Recognition of YtxJ by a nanobody

The surface covered by this nanobody consisted of a strand, a neighbouring helix and adjoining loops of YtxJ, a bacillithiol system redox-active protein from a Candidatus Parcubacteria bacterium. It was rich in acidic side chains, with a hydrophobic patch between strand and helix. All structures and binding effects described here were predicted by a model, and none is an experimental finding.

Target sequence: MLIVFKHSKTCPVSMAAKERLSAVDYLLPDIYELIVQESGELSQLIAQELELKHESPQVLVIHQGKLVYDQDHDKIRGDELVDFVKNLQRENK

Starting nanobody: QVQLQESGGGLVQAGGSLRLSCAASGSVISDYQVTWYRQAPGKQREWVATMSYGGYTAYASSVEGRFTLSRDNAKNTVYLQMNSLKPEDTAVYYCNLREDGRDYWGQGTQVTVSS

A model of the two together, with the target as the first chain:
């Protein structure tokens, strides 16, 4: 399972999303941060490989090489992500 | 042109059950991340349940064990089965369909649970 959080250092919407995720970070596997100002080429490659519209902020969950979950902007919620990850972990019996 | 229709809301006594439907047209429901939200008057919108790409499910702690998501691909519909309903479950329930970063919303269906 791979969790990616794409965000901008200078955008208030990204900063607010980062705060919401930081509040639940201790309940999650490691989150790979991708700062779009520093890694724009990688951000675009991820969008191409997953056939997913690029957004910032955006959180992705990749499981067994497939995109299984994404949310962006104000829909990024810590409680939703934690519960989804826990359920995904339980279904990997 | 993806369109969705929510249905199944209504008035029910506490302890009762309802099944909400989120039916899609214009695309295949199994290609979507389907999320139910609810909003009571004067409150913020609350996440209820998500069926992810690939059919993994997740539930808010307030409804886990009482609500169940399912999908009927032949009817192109996702269902939210709501059991053991409580007055605090009273809200307008919204279905969100998400595909490739695009979101589609219904108008909502009212659920009212009387004591």
């Amino acid at each position: 399972m791979l969790i990616v959080f794409k965000h901008s250092k200078t955008c208030p919407v990204s900063m607010a999303a980062k705060e919401r995720l930081s509040a639940v970070d201790y309940l999650l596997p490691d989150i790979y941060e991708l700062i779009v100002q520093e890694s724009g080429e990688l951000s675009q490659l991820i969008a191409q490989e997953l056939e997913l519209k690029h957004e910032s902020p955006q959180v992705l969950v990749i499981h067994q090489g497939k995109l299984v979950y994404d949310q962006d902007h104000d829909k990024i919620r810590g409680d939703e992500l934690v519960d989804f990850v826990k359920n995904l972990q339980r279904e990997n019996k | 042109q993806v369109q969705l229709q929510e249905s199944g809301g209504g008035l029910v006594q506490a302890g009762g059950s309802l099944r909400l439907s989120c039916a899609a047209s214009g695309s295949v429901i199994s290609d979507y991340q389907v999320t139910w939200y609810r909003q009571a008057p004067g409150k913020q919108r609350e996440w209820v349940a998500t069926m992810s790409y690939g059919g993994y499910t997740a539930y808010a702690s307030s409804v886990e064990g009482r609500f169940t998501l399912s999908r009927d691909n032949a009817k192109n519909t996702v269902y939210l089965q709501m059991n053991s309903l409580k007055p605090e479950d009273t809200a307008v329930y919204y279905c969100n369909l998400r595909e490739d970063g695009r979101d589609y919303w219904g108008q909502g269906t009212q659920v009212t649970v009387s004591s």

Residues are numbered sequentially along each chain, without an antibody numbering scheme, and all changes were made in the binder. At the start, its CDR2 lay against target strand residues L67 to D70 and helix residues E80 to L88. Framework W47 rested on the target around R77 and E80, CDR1 touched the strand through Q33, and CDR3 faced target D70, D72 and K75. Each candidate was made from the running best, initially the starting nanobody, and compared with it.

Candidate 1. The binder with D100Q was predicted to be a much stronger hit than the running best. In CDR3, D100 had only grazed the target loop of E51, L52 and K53. Glutamine packed against E51 and hydrogen-bonded to it, while its backbone paired with that of target K53. Replacing a carboxylate with a neutral amide probably let the loop settle beside the acidic E51. The change was carried forward.

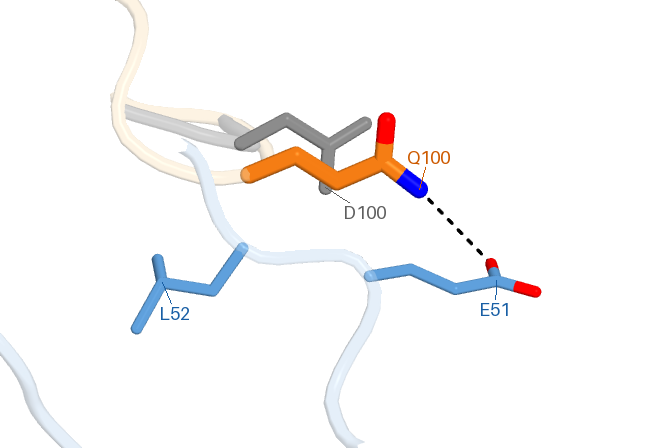
D100Q near target E51 and L52, with the old side chain in gray, the new one in orange and target residues in blue. Throughout, dashed lines are the polar contacts of just the one model drawn; the text follows the consensus of the predictions, so the two can differ.

Candidate 2. Taken together, S52G+Y59Q appeared in the model to favor binding strongly. In CDR2, S52 had hydrogen-bonded to the backbone of target V68 and packed on Y69 and F84, whereas glycine only brushed V68 and F84. Position 59 kept its backbone hydrogen bond to target D83, and binder T50 gained packing on Y69. Removing the serine side chain may have let CDR2 sit more comfortably, but the contacts did not clearly explain the gain or divide the credit. Both changes were kept.

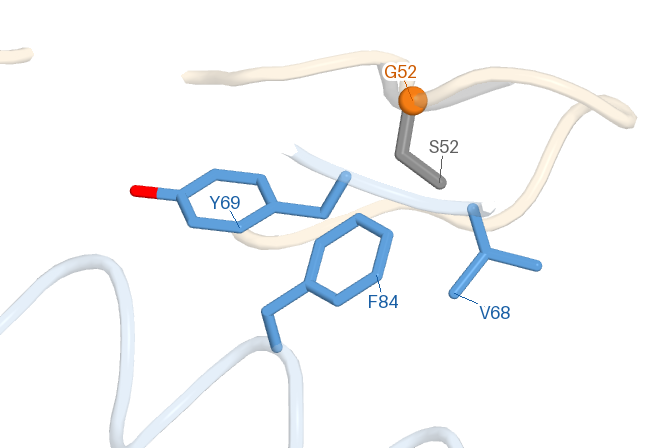
S52G beside target V68, Y69 and F84.

Candidate 3. The modelled interface for G101L+R102D was far worse than that of the running best. At these CDR3 positions, leucine added packing on target K53, and aspartate removed the like-charge pairing of R102 with that lysine but found no steady partner. Meanwhile binder Q100 lost its packing on E51 and its backbone bond to K53, and binder Q59 lost its bond to D83. Two locally sensible changes seemed to have disturbed the surrounding contacts, and neither was kept.

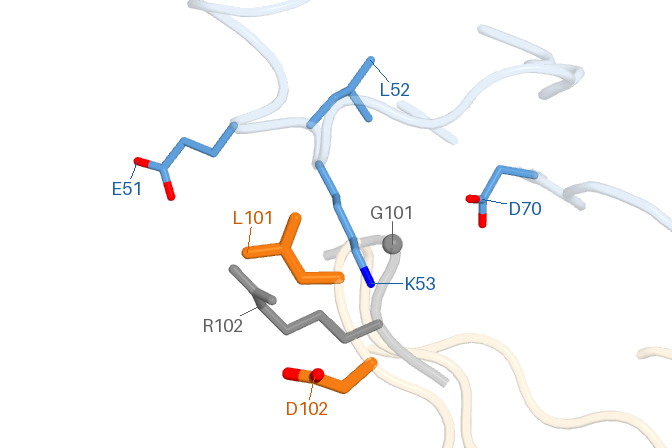
G101L+R102D with target E51, L52, K53 and D70.

Candidate 4. Incorporating R98Y was predicted to reduce affinity sharply. R98 in CDR3 had formed salt bridges with target D70 and D72. Tyrosine packed along D70, Q71, D72 and K75 and hydrogen-bonded to D72, and packing shifted elsewhere in the interface. Broad aromatic contact was apparently a poor substitute for a positive charge between two carboxylates, so arginine stayed.

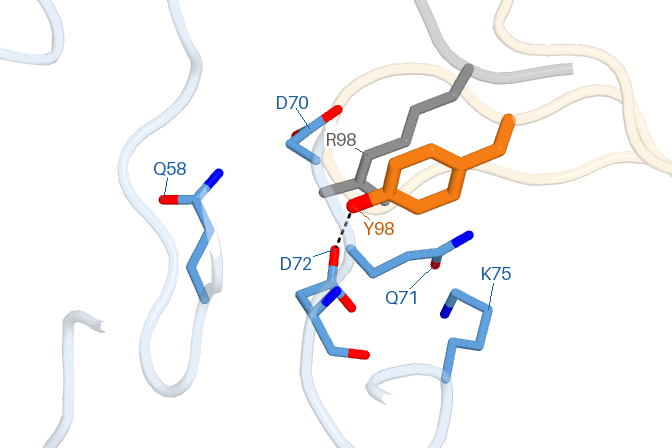
R98Y with target Q58, D70, Q71, D72 and K75.

Candidate 5. The Q33K variant was expected to lose affinity for the target. Q33 in CDR1 had packed on target Y69 and hydrogen-bonded to the backbone of D70. Lysine kept that bond and added salt bridges to D70 and D72 and a hydrogen bond to Q71, but the Y69 packing disappeared and the binder adopted a different pose. Since binder R98 already served those aspartates in the running best, a second cation may have offered too little to repay the rearrangement. Glutamine was retained.

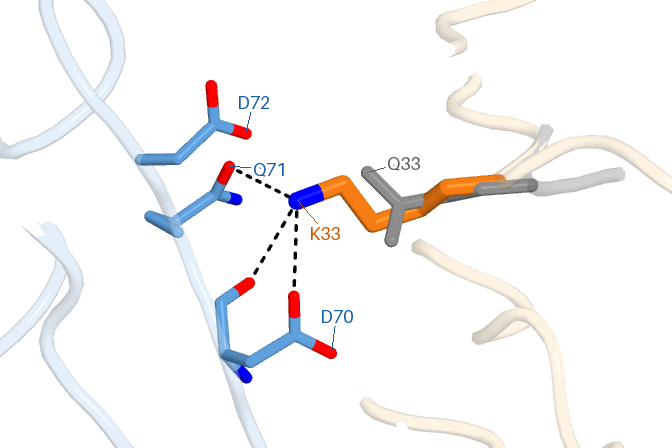
Q33K near target D70, Q71 and D72, with the old binder laid onto the new pose.

Candidate 6. The binder with Y53R+Y56T was a stronger predicted hit than the running best. At CDR2 position 53, arginine preserved the packing on target L67 and V68 and the backbone pairing with V68, gave up Y69, and replaced a hydrogen bond to D70 with a salt bridge. At position 56, threonine left V68 but still packed on F84 and L88, adding contact with N87 and a hydrogen bond to E91. Binder T50 also gained packing on E80. Each new residue offered nonpolar contact plus a partner for an acid, and either could have produced the gain. The pair was carried forward.

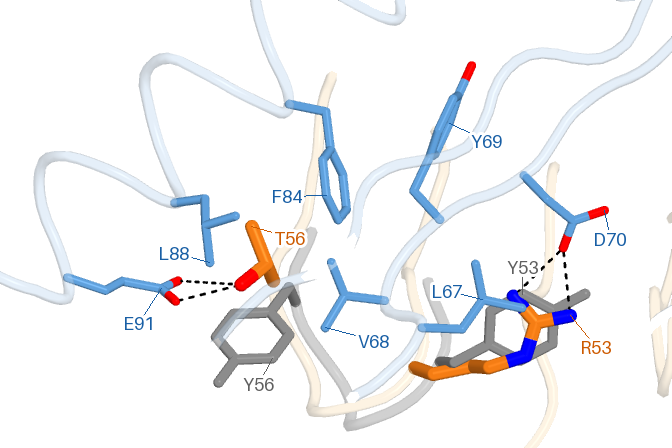
Y53R+Y56T with target L67, V68, Y69, D70, F84, L88 and E91.

Candidate 7. In combination, R53E+Q100W appeared to disfavor predicted binding strongly. The model could not place this binder reliably, so its new contacts were unknown. Glutamate put a negative charge where arginine had paired with target D70, and tryptophan brought a bulky ring to the site where glutamine had fitted against E51. Either could have been responsible, and both were discarded.

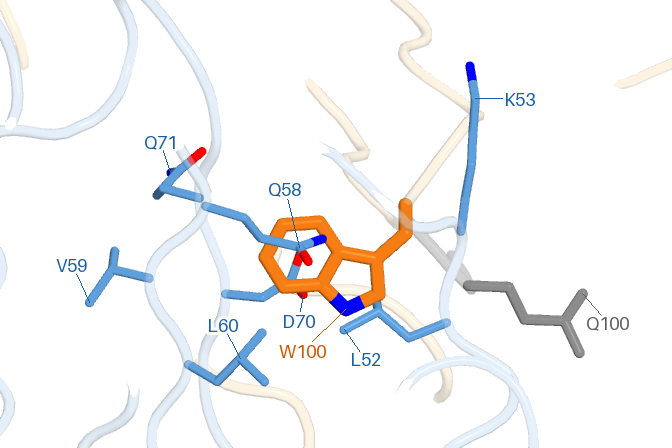
Q100W with target L52, K53, D70, Q71 and nearby residues, the variant laid onto the earlier design's pose.

Candidate 8. The computed interface for T50G+G101L was far worse than that of the running best. No dependable binding arrangement emerged. Glycine removed the CDR2 side chain that had packed on and hydrogen-bonded to target E80, while leucine added bulk beside the target's K53 loop. G101L had also figured in candidate 3, but with a partner change both times, its own share remained uncertain. Neither change was kept.

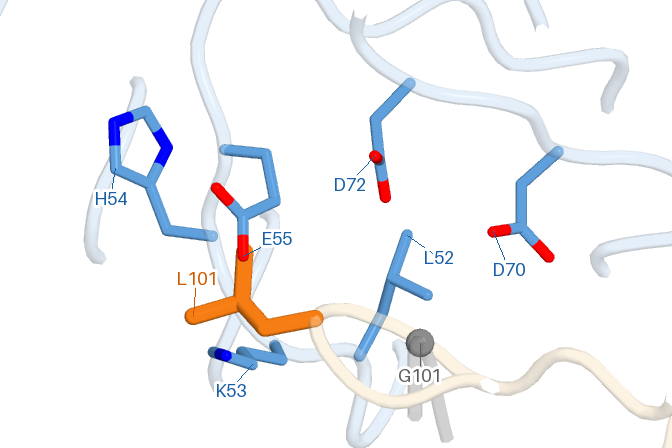
G101L with target L52, K53, H54, E55, D70 and D72, the variant laid onto the earlier design's pose.

Candidate 9. Incorporating T50K+G52D was expected to reduce affinity greatly. The position of the binder on the target was again uncertain. Lysine might in principle have paired with target E80, but it was much longer than the threonine that had fitted there, and aspartate placed a charge against the hydrophobic V68 and F84. This candidate could not separate the two effects and was set aside.

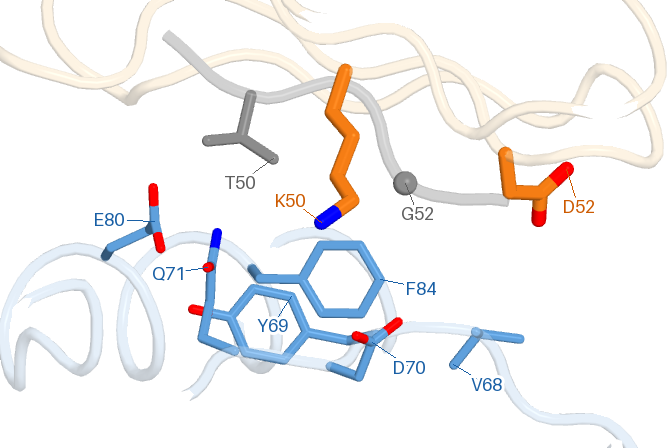
T50K+G52D with target V68, Y69, D70, Q71, E80 and F84.

Candidate 10. The G101D variant was predicted to lose affinity. Aspartate packed on target K53, yet the neighbouring binder Q100 lost its backbone bond to that residue, as in candidate 3. Binder R98 also lost its hydrogen bond to the D70 backbone, and T50 its packing on E80. Glycine, which touched the target only lightly, probably allowed a CDR3 shape that served its neighbours, and it was retained.

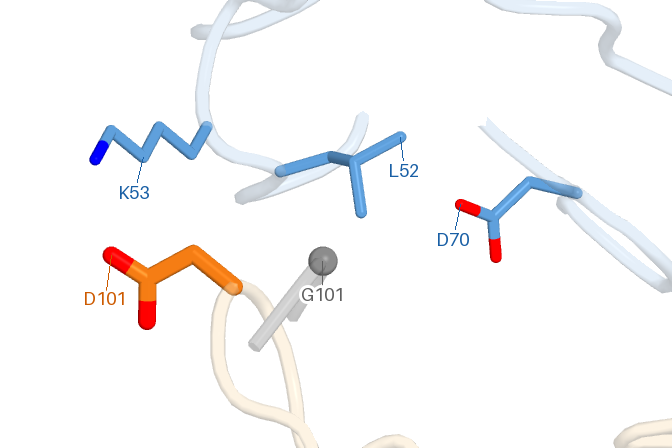
G101D beside target L52, K53 and D70.

Candidate 11. The binder with R98H+D103E was modelled as a much weaker hit than the running best. Histidine, shorter and mostly neutral, hydrogen-bonded to target D70 in place of the arginine's salt bridges. Further along CDR3, glutamate preserved the salt bridge to target K75 and escaped the nearby charge of D72. Binder Q100 exchanged its K53 backbone bond for contacts with E51 and L52. The lost charge at 98 was the likelier cause, given candidate 4, though it was not isolated here. The pair was dropped.

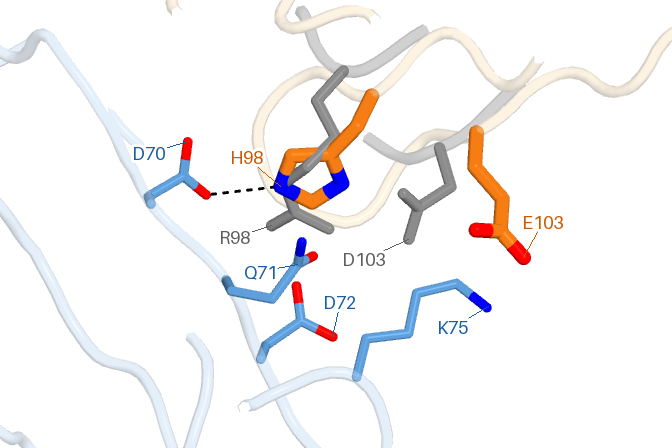
R98H+D103E with target D70, Q71, D72 and K75.

Candidate 12. Taken together, G52S+T56Y appeared in the model to disfavor binding strongly. The complex could not be predicted with confidence. Both changes restored larger side chains facing target F84, and tyrosine replaced the threonine that had bonded to E91. Both residues had been accommodated in the starting nanobody, however, so their effect seemed to depend on the changes made since. G52 and T56 stayed.

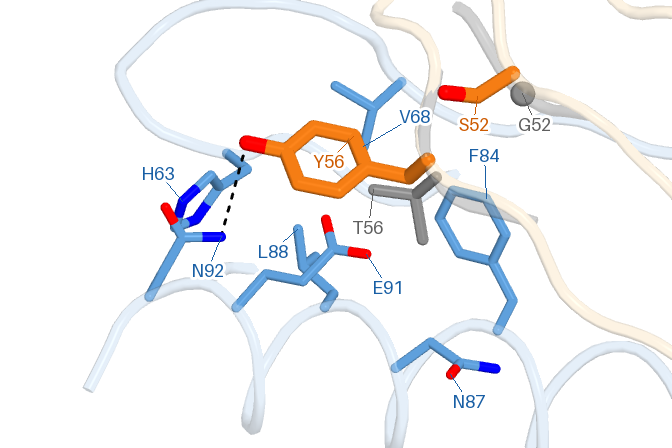
G52S+T56Y with target V68, F84, N87, L88, E91 and nearby residues.

Candidate 13. The predicted interface for R98Q was worse than that of the running best. Glutamine hydrogen-bonded to both the backbone and the side chain of target D70, but lacked the salt bridges to D70 and D72 and the packing on Q71. As with tyrosine and histidine, hydrogen bonding did not seem to replace charge pairing, even with the repulsion from target K75 relieved. R98 was retained.

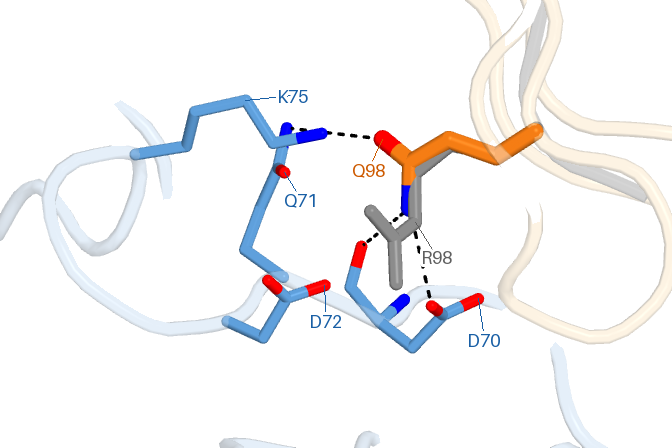
R98Q with target D70, Q71, D72 and K75.

Candidate 14. Incorporating A58G+Q59Y was predicted to reduce affinity substantially. The methyl group of binder A58 had packed on target D83 and F84, whereas glycine made only glancing contact with the helix, and binder T50 lost its packing on E80. Tyrosine preserved the backbone bond from position 59 to D83. The contacts pointed to the missing methyl, but the return of tyrosine could also have contributed. Neither change was adopted.

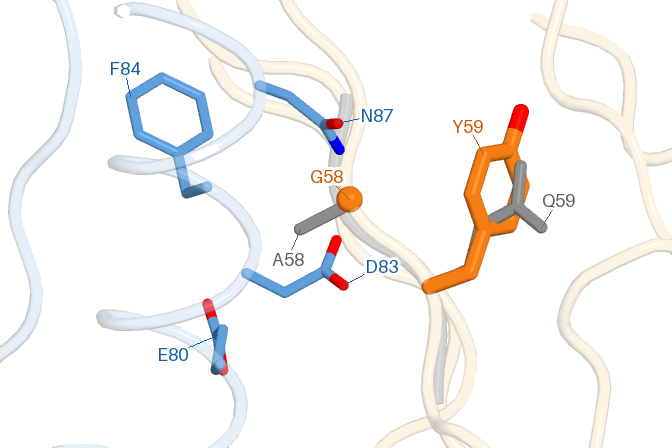
A58G+Q59Y with target E80, D83, F84 and N87.

Candidate 15. The G52D variant was expected to lose a great deal of affinity. The model found no reliable placement, showing that this change was sufficient for a loss like that of candidate 9, whatever T50K had contributed. A carboxylate against target V68 and F84 would probably have been both crowded and poorly solvated. Glycine stayed.

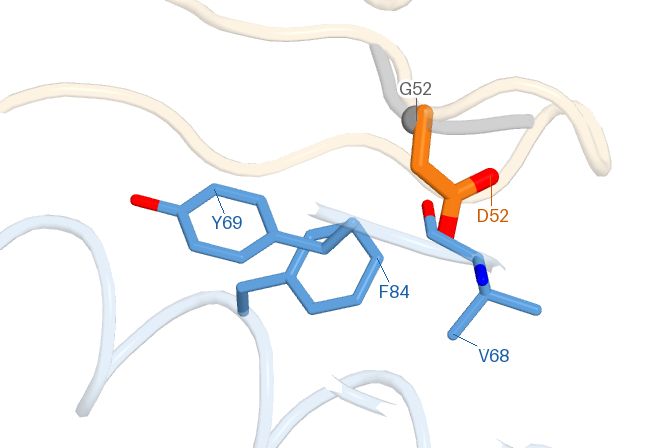
G52D beside target V68, Y69 and F84, the variant laid onto the earlier design's pose.

Candidate 16. The binder with Q59H was predicted to be a comparable hit to the running best. Histidine maintained the hydrogen bond to target D83, which came from the binder's backbone and so needed no particular side chain. With no clear advantage, the change was not carried forward.

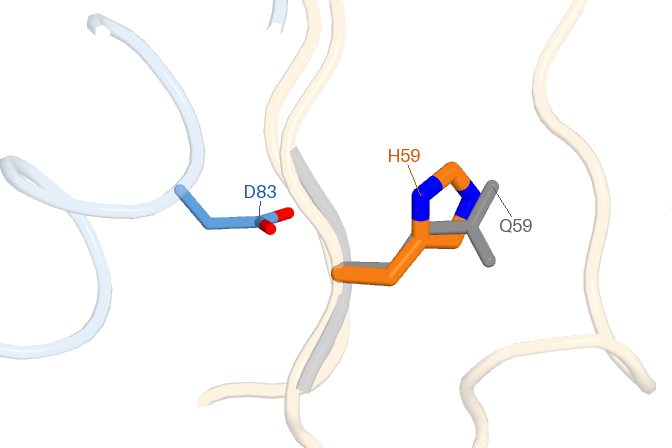
Q59H near target D83.

Candidate 17. Taken on its own, T57S appeared to be binding-neutral in the model. This CDR2 residue also met the target through its backbone, hydrogen-bonding to N87 before and after the change. The threonine methyl apparently contributed little, and the running best was unchanged.

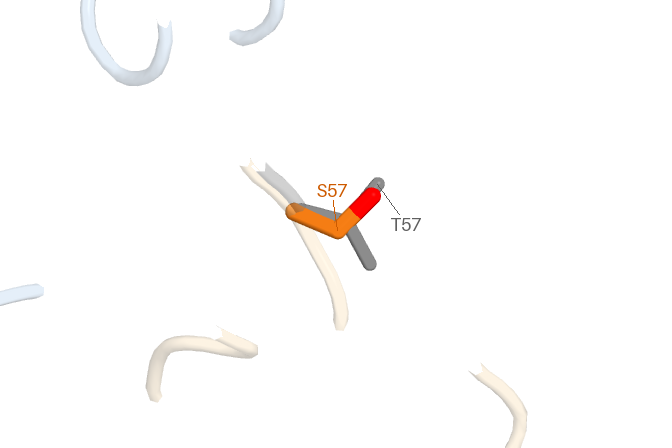
T57S, with no target residue close enough to be drawn.

Candidate 18. The modelled interface for T57H+G101H was worse than that of the running best. H57 kept the backbone bond to target N87, and H101 merely skimmed E51 and K53. Elsewhere, binder R98 lost its packing on Q71, and T50 its packing on E80. The result fitted a preference for glycine at 101, although a cost from H57 could not be excluded. Both changes were discarded.

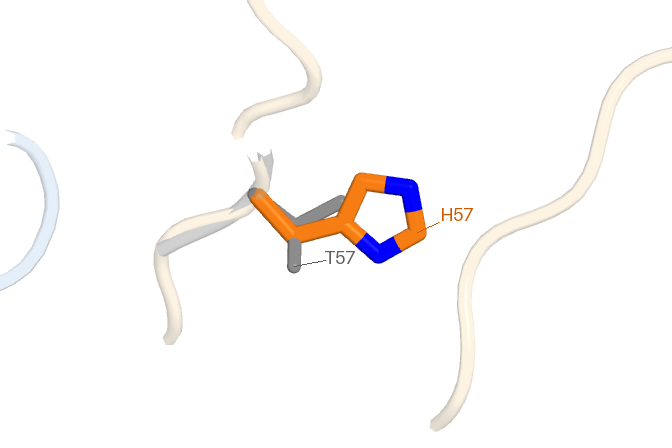
T57H, with no target residue near enough to be shown.

Candidate 19. Incorporating R53T+T57R was expected to reduce affinity. T53 retained the backbone pairing with target V68 and hydrogen-bonded to the L67 backbone, but lost the arginine's packing on both and its salt bridge to D70. R57 kept the backbone bond to N87. In CDR3, Q100 gained a hydrogen bond to target E51, while R102 packed against the like-charged K53. The shorter, neutral residue at 53 was a plausible cause, though untested alone, and the pair was not kept.

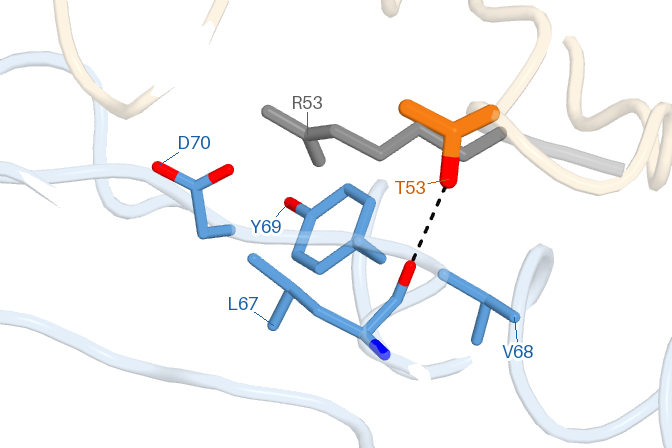
R53T with target L67, V68, Y69 and D70.

The best design overall was candidate 6, which carried S52G+Y53R+Y56T+Y59Q+D100Q. It was predicted to bind far better than the starting nanobody, and its interface was modelled with confidence.

Final nanobody: QVQLQESGGGLVQAGGSLRLSCAASGSVISDYQVTWYRQAPGKQREWVATMGRGGTTAQASSVEGRFTLSRDNAKNTVYLQMNSLKPEDTAVYYCNLREQGRDYWGQGTQVTVSS

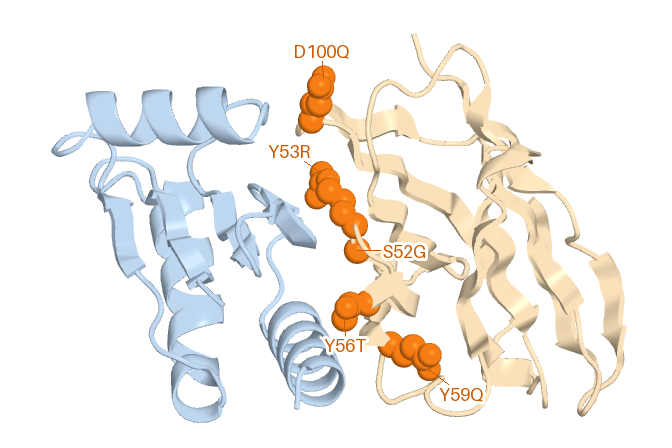
The whole final complex, with the target in pale blue, the binder in pale orange and side chains that differ from the start as orange spheres.

For this target, the predictions favored a binder that met the acidic strand with well-placed arginines. Binder R98 bridged target D70 and D72, and every replacement fared worse. Binder R53 paired with D70 while packing on L67 and V68, although its benefit was seen only together with T56. Extra positive charge was not automatically useful, since neutral Q33 on target Y69 was preferred to lysine. At the edge of the site, the model strongly favored glutamine over aspartate at binder position 100, beside target E51, and binder D103 supplied an acid for target K75.

Toward the helix and hydrophobic patch, the favored designs had compact side chains: T50 against target E80, G52 by V68 and F84, T56 against F84, L88 and E91, and A58 against D83 and F84, with framework W47 packed alongside. Much of this evidence came from paired changes. Binder positions 57 and 59 bonded through their backbones and tolerated serine and histidine, respectively. The predictions argued most directly against aspartate at 52 or 101 and against losing the charge at 98. More generally, they disfavored adding a side chain at 101, where a new local contact came at the expense of established ones.